# Engineering a minibinder against a DUF1499 protein

The target was a DUF1499 domain-containing protein from Aurantimonas, and the sequence used may represent a single domain. Its binding site combined a largely hydrophobic helical face with a neighboring strand and loops. All structures and effects on binding were computed with a model rather than measured.

Target sequence: MWTERQSMAHLLEALWIRLGGPADQGPVDLATLTRRSVPNDSVAASPGATAARVDVALPVFALPPQALLARLDVALAEDGDVVRVDHGQTPNYRRYVARSAVLRFPDTIDVDAFGAPDGTLMRIYARSLLGRADLGANARRLSRWAELLANAAR

Starting binder, 70 residues: MTKREAQDEFRSLLKKAKKRRDAGEDPLDDDDEPDGSLYAQLVKALRELMKYMDVDEIDKLFDDLDEDDR

Computed backbone of the complex, before any changes:
């Protein structure tokens, strides 16, 4: 039996899919990423990892790419509003859907990691399905993910 | 508000969102709406419908998003 809050969340999620399409917007190629013309996306990246405008700085990590991504995935597993949606066919790449706590607005988040001479670089791209502006929500989420990564890489 | 009035209001809001979606616009971006954003109006109308209808009944109203204007 669902509470009123659970019923509303279910209906909102269903409505957003009918209006905007699947919550999982599919992959983007992080190597050739370009930013949207509207303010509803955000990038976190290690130095030199992308030519795109970066909102949240990530360090160069000591962990190998697959270990780093596995640590992130474990940290995110405790977040009930984030679900991994890629099928694991590319070991250095993962994709997630995140939803806002009350209105359940979906964002799609692509992550990759790759080796460089001084360690592992990471790129994270978050983008809203619905709405022309995210009011900074994607950048705030990526700042929290950067903190999770800093803690997980210690 | 009656059940019929709640359904009519919700269907009207869905039609507005559908028209914007079908035109390639953001279906929920409603900068010019005097009663607030279309998001807020849809949530308010949906909460009202929940007083009269269960989840499955309301979900069927979403099928209007797949129909031609009539």
């Amino acid at each position: 039996m669902w509470t009123e809050r659970q019923s509303m969340a279910h209906l909102l999620e269903a409505l957003w899919i009918r209006l905007g399409g699947p919550a999982d917007q599919g992959p983007v190629d992080l190597a050739t990423l370009t930013r949207r013309s509207v303010p509803n996306d955000s990038v976190a990246a290690s130095p030199g990892a992308t030519a795109a405008r970066v909102d949240v700085a990530l360090p160069v990590f000591a962990l190998p790419p697959q270990a780093l991504l596995a640590r992130l995935d474990v940290a995110l597993a405790e977040d009930g509003d984030v679900v991994r949606v890629d099928h694991g066919q590319t070991p250095n790449y993962r994709r997630y859907v995140a939803r806002s706590a009350v209105l359940r607005f979906p964002d799609t988040i692509d992550v990759d990691a790759f080796g460089a001479p001084d360690g592992t670089l990471m790129r994270i791209y978050a983008r809203s399905l619905l709405g022309r502006a995210d009011l900074g929500a994607n950048a705030r989420r990526l700042s929290r993910w950067a903190e999770l990564l800093a803690n997980a890489a210690r | 508000m009656t059940k019929r009035e709640a359904q009519d209001e919700f269907r009207s809001l869905l039609k507005k969102a559908k028209k914007r979606r079908d035109a390639g616009e953001d279906p929920l971006d409603d900068d010019d709406e005097p009663d607030g954003s279309l998001y807020a109006q849809l949530v308010k109308a949906l909460r009202e419908l929940m007083k009269y209808m269960d989840v499955d009944e309301i979900d069927k109203l979403f099928d209007d998003l797949d129909e031609d204007d009539r």

The target's helical face presented Met8, Leu11, Leu15, Trp16 and Leu19, along with the more polar His10 and Arg18. Target Leu103, Phe105, Leu130 and Arg132 extended the site. The binder met this surface with three helices and the long loop between helices 1 and 2. In each step, a variant was compared with its parent, the best design up to that point.

## Step 1: R21F

The change R21F, in helix 1, reduced predicted binding. Binder Arg21 had rested against target Leu19 and hydrogen-bonded to the backbone of target Arg18. Phenylalanine touched target Leu19, Gly20 and Leu130 but could not donate that bond, and binder Ala17 and Pro27 lost contact with Leu19. The added nonpolar surface apparently did not repay these losses, and the parent was kept.

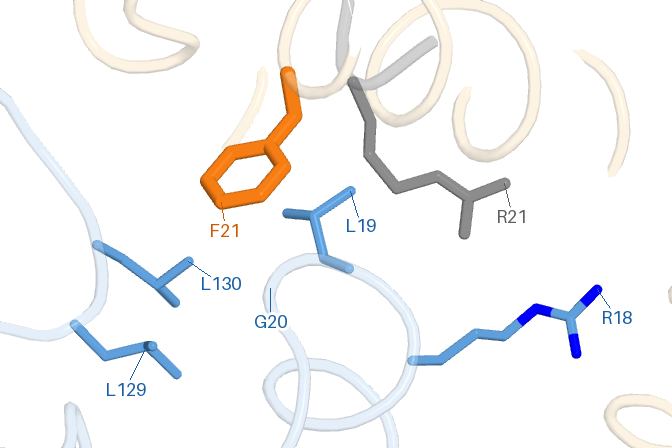
R21F near target Arg18, Leu19, Gly20 and Leu130, with the old side chain in gray, the new one in orange and target residues in blue. The close-ups each come from a single predicted structure, whose polar contacts are dashed; a bond that most other predictions lack is treated as absent in the text.

## Step 2: D59E

In helix 3, D59E was computed to be favorable. Binder Asp59 had only grazed target Leu11, Ala14 and Arg18, whereas glutamate formed a hydrogen bond with target His10. The extra methylene group probably brought the same carboxylate within reach of a polar partner. This variant became the parent.

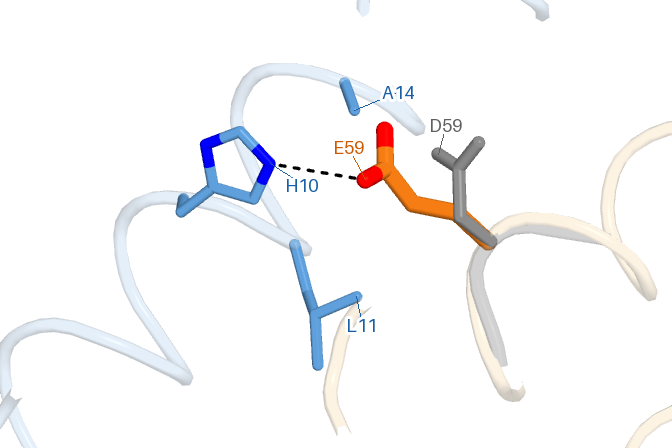
D59E beside target His10, Leu11 and Ala14.

## Step 3: E33F

The loop change E33F left predicted binding essentially unchanged. Neither glutamate nor phenylalanine made a persistent contact with the target, so the ring presumably had no surface against which to bury itself. It was not adopted.

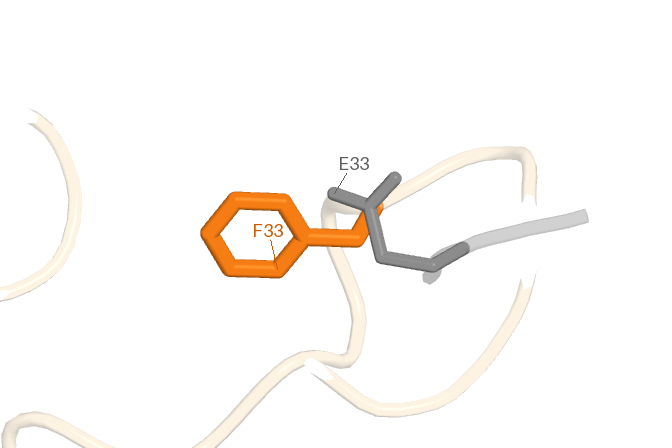
E33F, with no target residue close enough to be drawn.

## Step 4: M50K and D63W

Together, M50K in helix 2 and D63W in helix 3 greatly reduced predicted binding. Binder Met50 had lain against target Glu4, Ser7, Met8 and Leu11. Lysine gave up Met8 while forming a salt bridge with Glu4 and a hydrogen bond with Ser7. Binder Trp63 still touched target Arg18 but lacked the aspartate's salt bridge, and the backbone of binder Phe62 lost its hydrogen bond to that arginine.

Poorer pairing with Arg18 was a plausible cause, although the effects of the two changes could not be separated. Both were discarded.

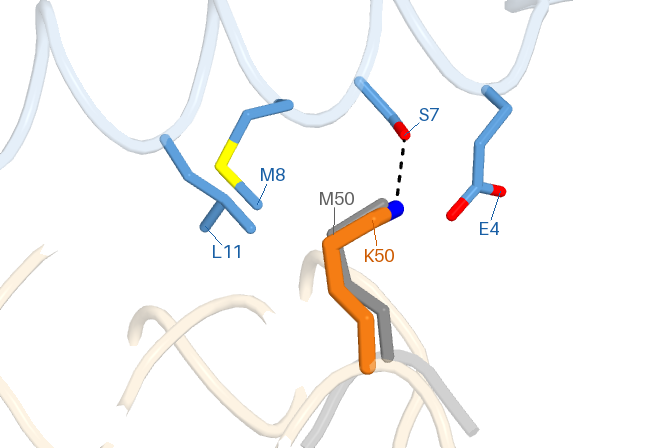
M50K among target Glu4, Ser7, Met8 and Leu11.

## Step 5: L28I and M50Q

With L28I in the loop and M50Q in helix 2, predicted binding was improved. Binder Ile28 met the same hydrophobic patch as leucine had, formed by target Trp16, Phe105 and Leu130. Binder Gln50 retained only target Met8 among the methionine's partners. Isoleucine branches closer to the backbone and may have fitted the patch better, but this comparison alone could credit neither change. Both joined D59E in the new parent.

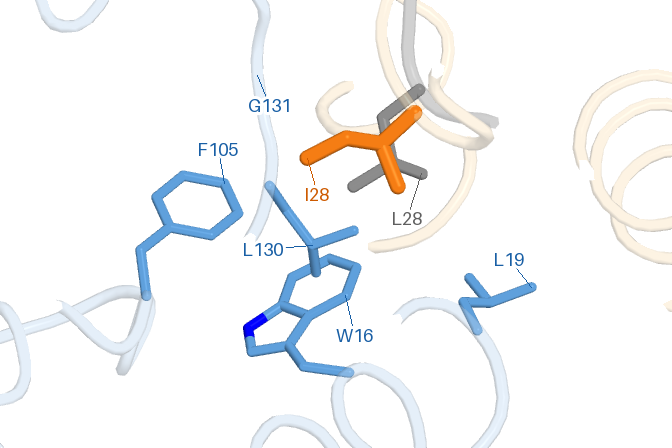
L28I near target Trp16, Leu19, Phe105 and Leu130.

## Step 6: L14Y and E33F

Combining L14Y in helix 1 with E33F in the loop was computed to be neutral. Binder Leu14 had scarcely reached target Leu15, while tyrosine lay against both Leu15 and Leu19. Binder position 33 again had no lasting partner. Losses elsewhere, including the contact of binder Leu42 with target Leu15, may have offset the gain. The parent was retained.

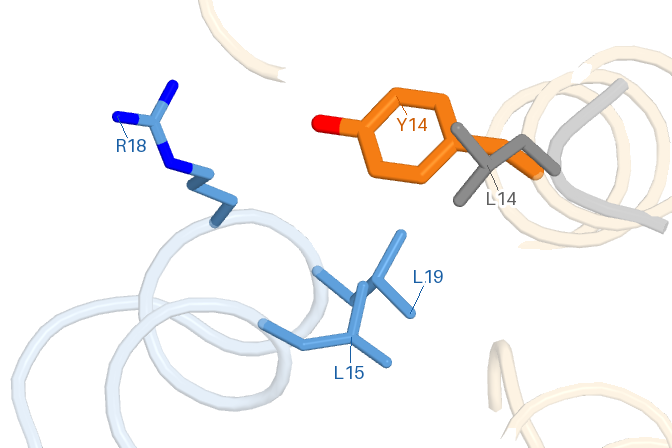
L14Y beside target Leu15, Arg18 and Leu19.

## Step 7: P27A and L42R

The loop change P27A, paired with L42R in helix 2, was computed to be strongly unfavorable. In the parent, binder Pro27 had touched target Leu19 and Leu130, and binder Leu42 had touched target Leu15. The variant could not be placed reliably on the target, so its contacts were unknown. A charge forced against a leucine, the loss of proline's rigid ring, or both could have been responsible. Neither change was kept.

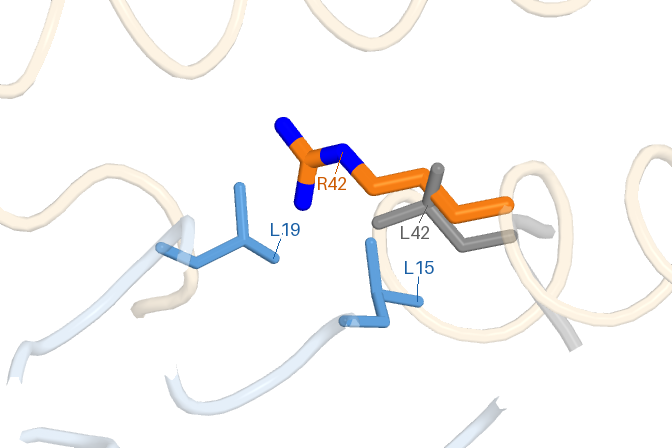
L42R with target Leu15 and Leu19.

## Step 8: D32L and Q50R

After D32L in the loop and Q50R in helix 2, predicted binding was about the same. Binder position 32 did not engage the target in either form. Binder Arg50 exchanged the glutamine's contact with target Met8 for one with Leu11 and a salt bridge with Glu4. Such ion pairs often yield little because both charges must shed water, which may have applied here. The parent stood.

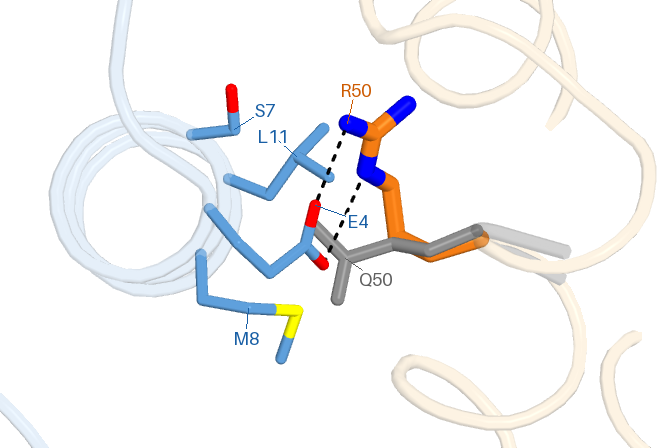
Q50R near target Glu4, Ser7, Met8 and Leu11.

## Step 9: Y39S and Y52H

Two changes in helix 2, Y39S and Y52H, made no appreciable difference to predicted binding. Binder Tyr39 had spanned target Leu103 and Phe105, and the much smaller serine reached only Phe105. Binder position 52 had no consistent target contact before or after. Neither tyrosine appeared essential, but the pair offered no advantage and was set aside.

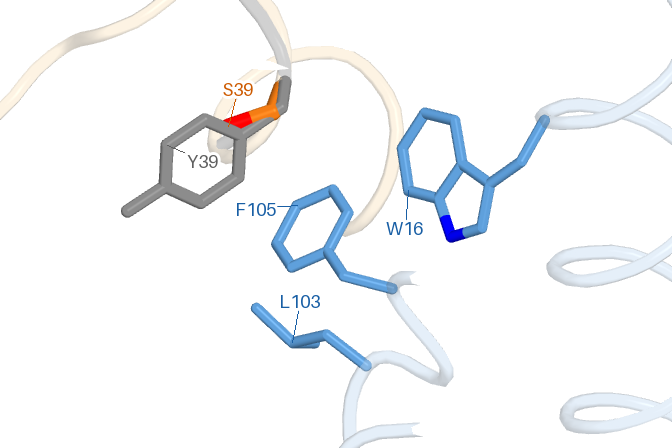
Y39S near target Trp16, Leu103 and Phe105.

## Step 10: Y39S

Made alone, Y39S was also computed to be neutral. Serine again kept target Phe105 and lost Leu103. Binder His52 was therefore unlikely to have masked a penalty in the previous step, and the ring of binder Tyr39 seemed to contribute little despite lying at the interface. The parent was kept.

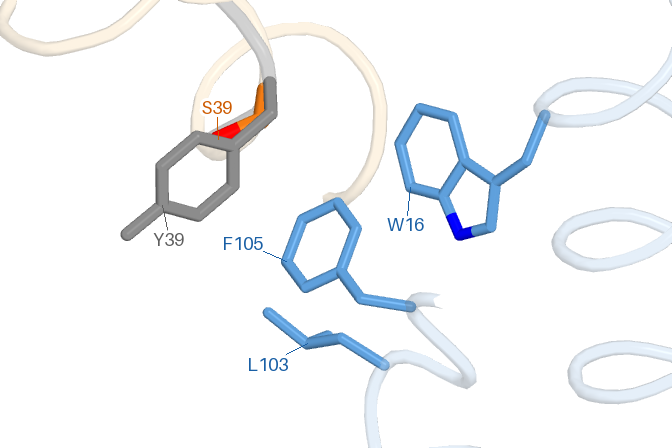
The single change Y39S, with target Trp16, Leu103 and Phe105.

## Step 11: D32L

D32L by itself left predicted binding unchanged. Neither side chain at this loop position settled against the target, which probably explained why replacing a charge with a hydrocarbon mattered so little. The result also suggested that Q50R had been roughly neutral in step 8. Leucine was not carried forward.

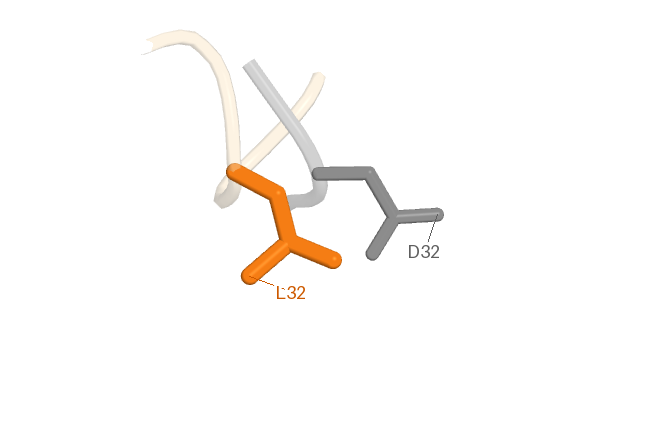
D32L, with no target residue near enough to appear.

## Step 12: A17S and Y39S

When A17S in helix 1 accompanied Y39S in helix 2, predicted binding stayed level with that of the parent. Binder Ser17 touched target Leu19 as alanine had, and binder Ser39 once more held target Phase105 without Leu103. Serine is only a little larger than alanine and apparently fitted the same space. Neither change was adopted.

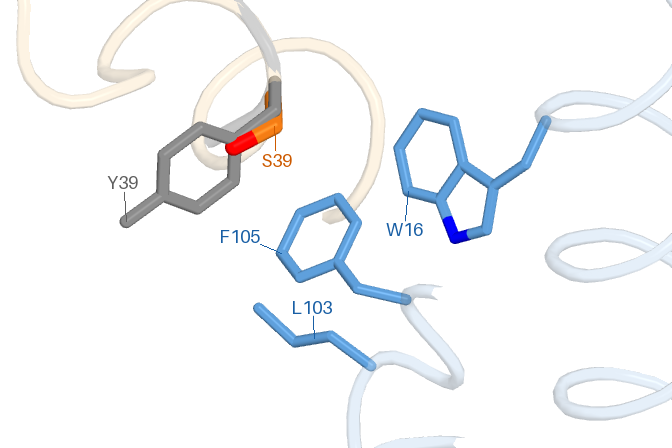
Y39S in the double variant, beside target Trp16, Leu103 and Phe105.

## Step 13: L14Y

On its own, L14Y had little effect on predicted binding. Tyrosine again replaced a marginal contact with fuller coverage of target Leu15 and Leu19. However, binder Leu42 lost target Leu15, while target Arg18 lost its backbone hydrogen bond with binder Phe62 and its contact with binder Leu65. The larger side chain seemed to redistribute contacts without a net benefit, so the parent remained.

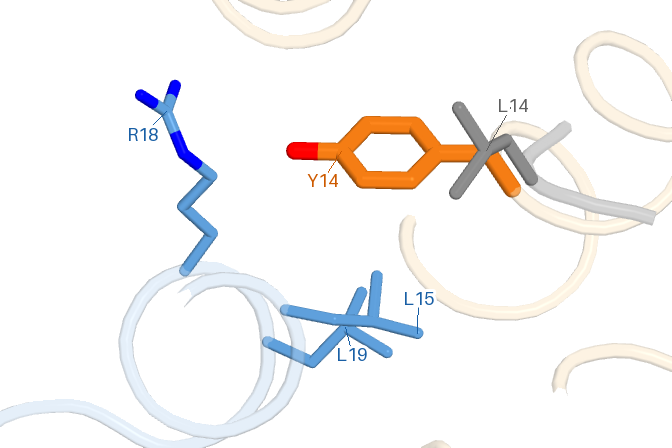
The single change L14Y, near target Leu15, Arg18 and Leu19.

## Step 14: D31Y and E59Y

Introducing D31Y in the loop and E59Y in helix 3 was computed to be unfavorable. Binder Asp31 had formed a salt bridge with target Arg132, against which tyrosine merely rested. Binder Tyr59 lay on target Leu11 and Ala14 without the glutamate's hydrogen bond to His10. Each change traded a polar interaction for surface contact, so either or both could have caused the decline. The acidic residues were retained.

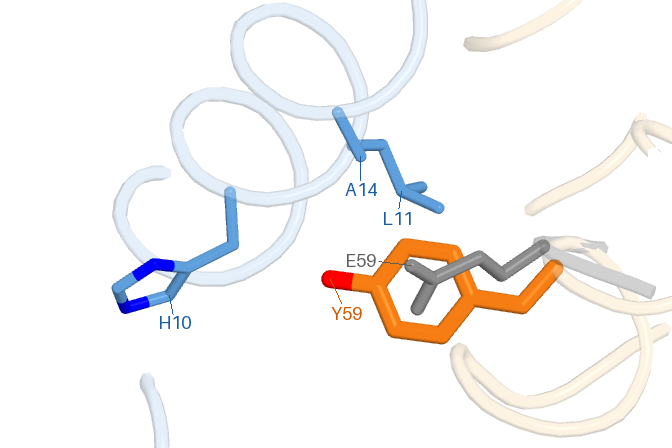
E59Y beside target His10, Leu11 and Ala14.

## Step 15: Y39W and Q50I

With Y39W and Q50I, both in helix 2, predicted binding was effectively unchanged. Binder Trp39 met target Leu103 and Phe105, just as tyrosine had. Binder Ile50 added target Ser7 and Leu11 to the existing Met8 contact, and binder Leu46 gained target Leu11 and Leu12. The contacts did not explain why this extra nonpolar coverage brought no gain. The parent was kept.

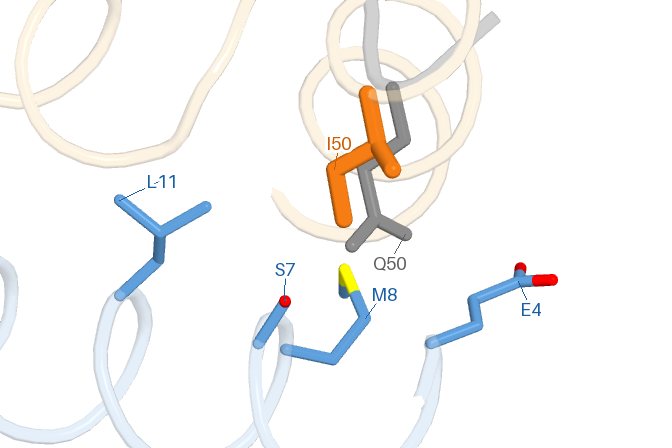
Q50I among target Glu4, Ser7, Met8 and Leu11.

## Step 16: D35P and Y39W

Pairing D35P in the loop with Y39W in helix 2 sharply reduced predicted binding. Binder Asp35 had had no regular partner, whereas proline touched target Arg132 and Ala133. Binder Trp39 now reached beyond target Leu103 and Phe105 to Leu12, Leu15, Trp16 and Leu19, and hydrogen-bonded to the Leu103 backbone. Binder Leu42 lost target Leu15.

These mostly added contacts did not account for the result. Since tryptophan had been tolerated in step 15, proline may have distorted the loop, alone or in combination with the bulky ring. The variant was discarded.

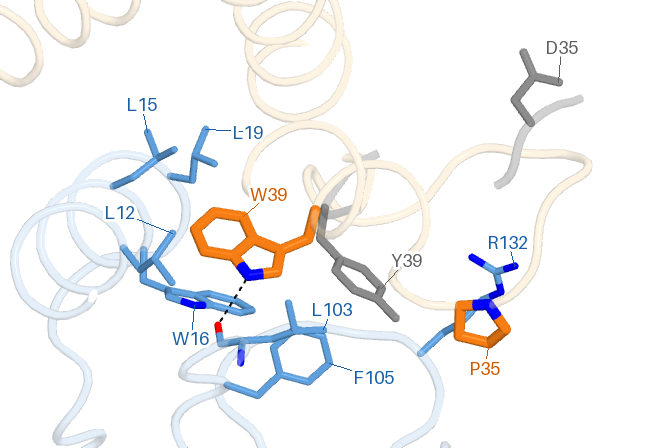
Y39W and D35P with target Leu12, Leu15, Trp16, Leu19, Leu103, Phe105 and Arg132.

## Step 17: K44R

K44R, in helix 2, was computed to be neutral. The positive charge was preserved and neither side chain maintained contact with the target, leaving little reason for a difference. Lysine was retained.

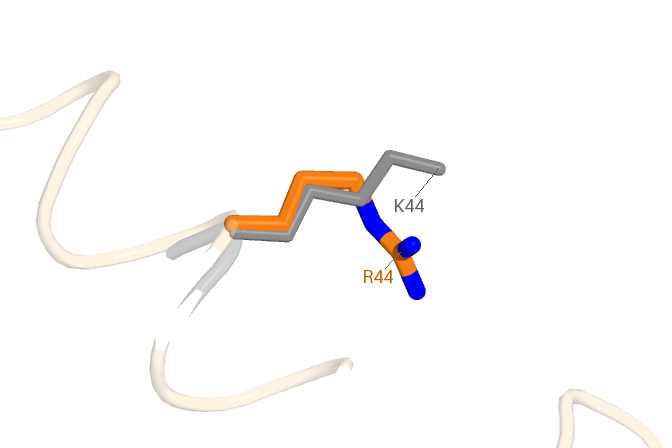
K44R, with no target residue within drawing distance.

## Step 18: I28L

The loop change I28L reduced predicted binding. It restored the starting leucine while leaving binder Gln50 in place, and so isolated a contribution from the isoleucine introduced in step 5. Both isomers touched target Trp16, Phe105 and Leu130, so the identity of their partners did not explain the preference. Branching at the beta carbon may have improved the fit or restrained the loop. Isoleucine was kept.

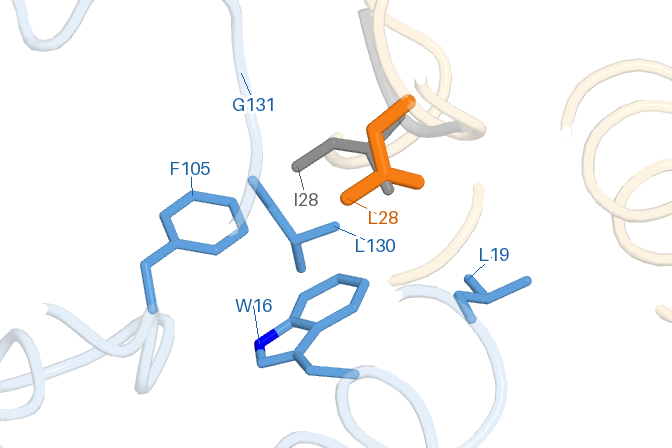
I28L near target Trp16, Leu19, Phe105 and Leu130.

## The resulting design

The best design was the variant from step 5, which carried L28I, M50Q and D59E. Its predicted binding was greatly improved over that of the starting binder, and its interface was modelled with confidence.

Final binder: MTKREAQDEFRSLLKKAKKRRDAGEDPIDDDDEPDGSLYAQLVKALRELQKYMDVDEIEKLFDDLDEDDR

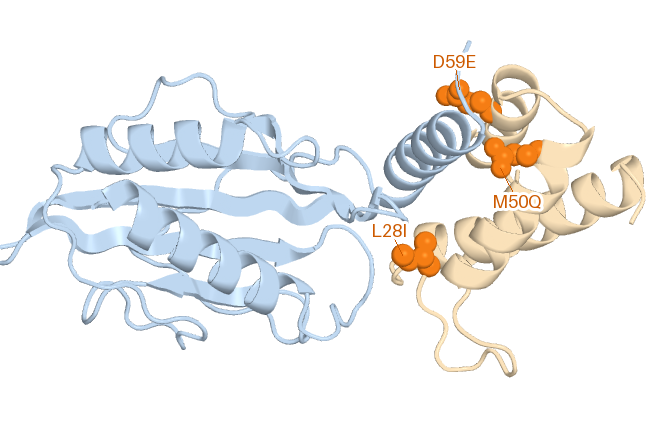
The final complex, with the target in pale blue, the binder in pale orange and the side chains changed by L28I, M50Q and D59E as orange spheres.

## What this target wants from a binder

The predictions favored a hydrophobic center with well-fitted side chains. At binder position 28, isoleucine was preferred to leucine against target Trp16, Phe105 and Leu130. Binder Pro27 and Leu42 covered target Leu19 and Leu15, respectively. Binder Val55, Ile58, Phe62 and Leu65 also lined the target's helical face, although they were never varied.

Around this center, the predictions favored specific polar partners: binder Glu59 to reach target His10, and binder Arg21 to bond with the backbone of target Arg18. Binder Asp63 and Asp66 paired with target Arg18, and binder Asp29 and Asp31 with target Arg132, though none of these aspartates was tested alone.

Binder positions 32, 33, 44 and 52 lay outside the interface and tolerated the changes tried. Positions 14, 17, 39 and 50 of the binder could touch the target, yet also accepted some substitutions with little predicted effect. The predictions argued against trading hydrogen bonds or salt bridges for aromatic bulk, and strongly against M50K with D63W, P27A with L42R, and D35P with Y39W. They favored preserving polar pairs and refining side-chain length and shape over simply adding contact surface.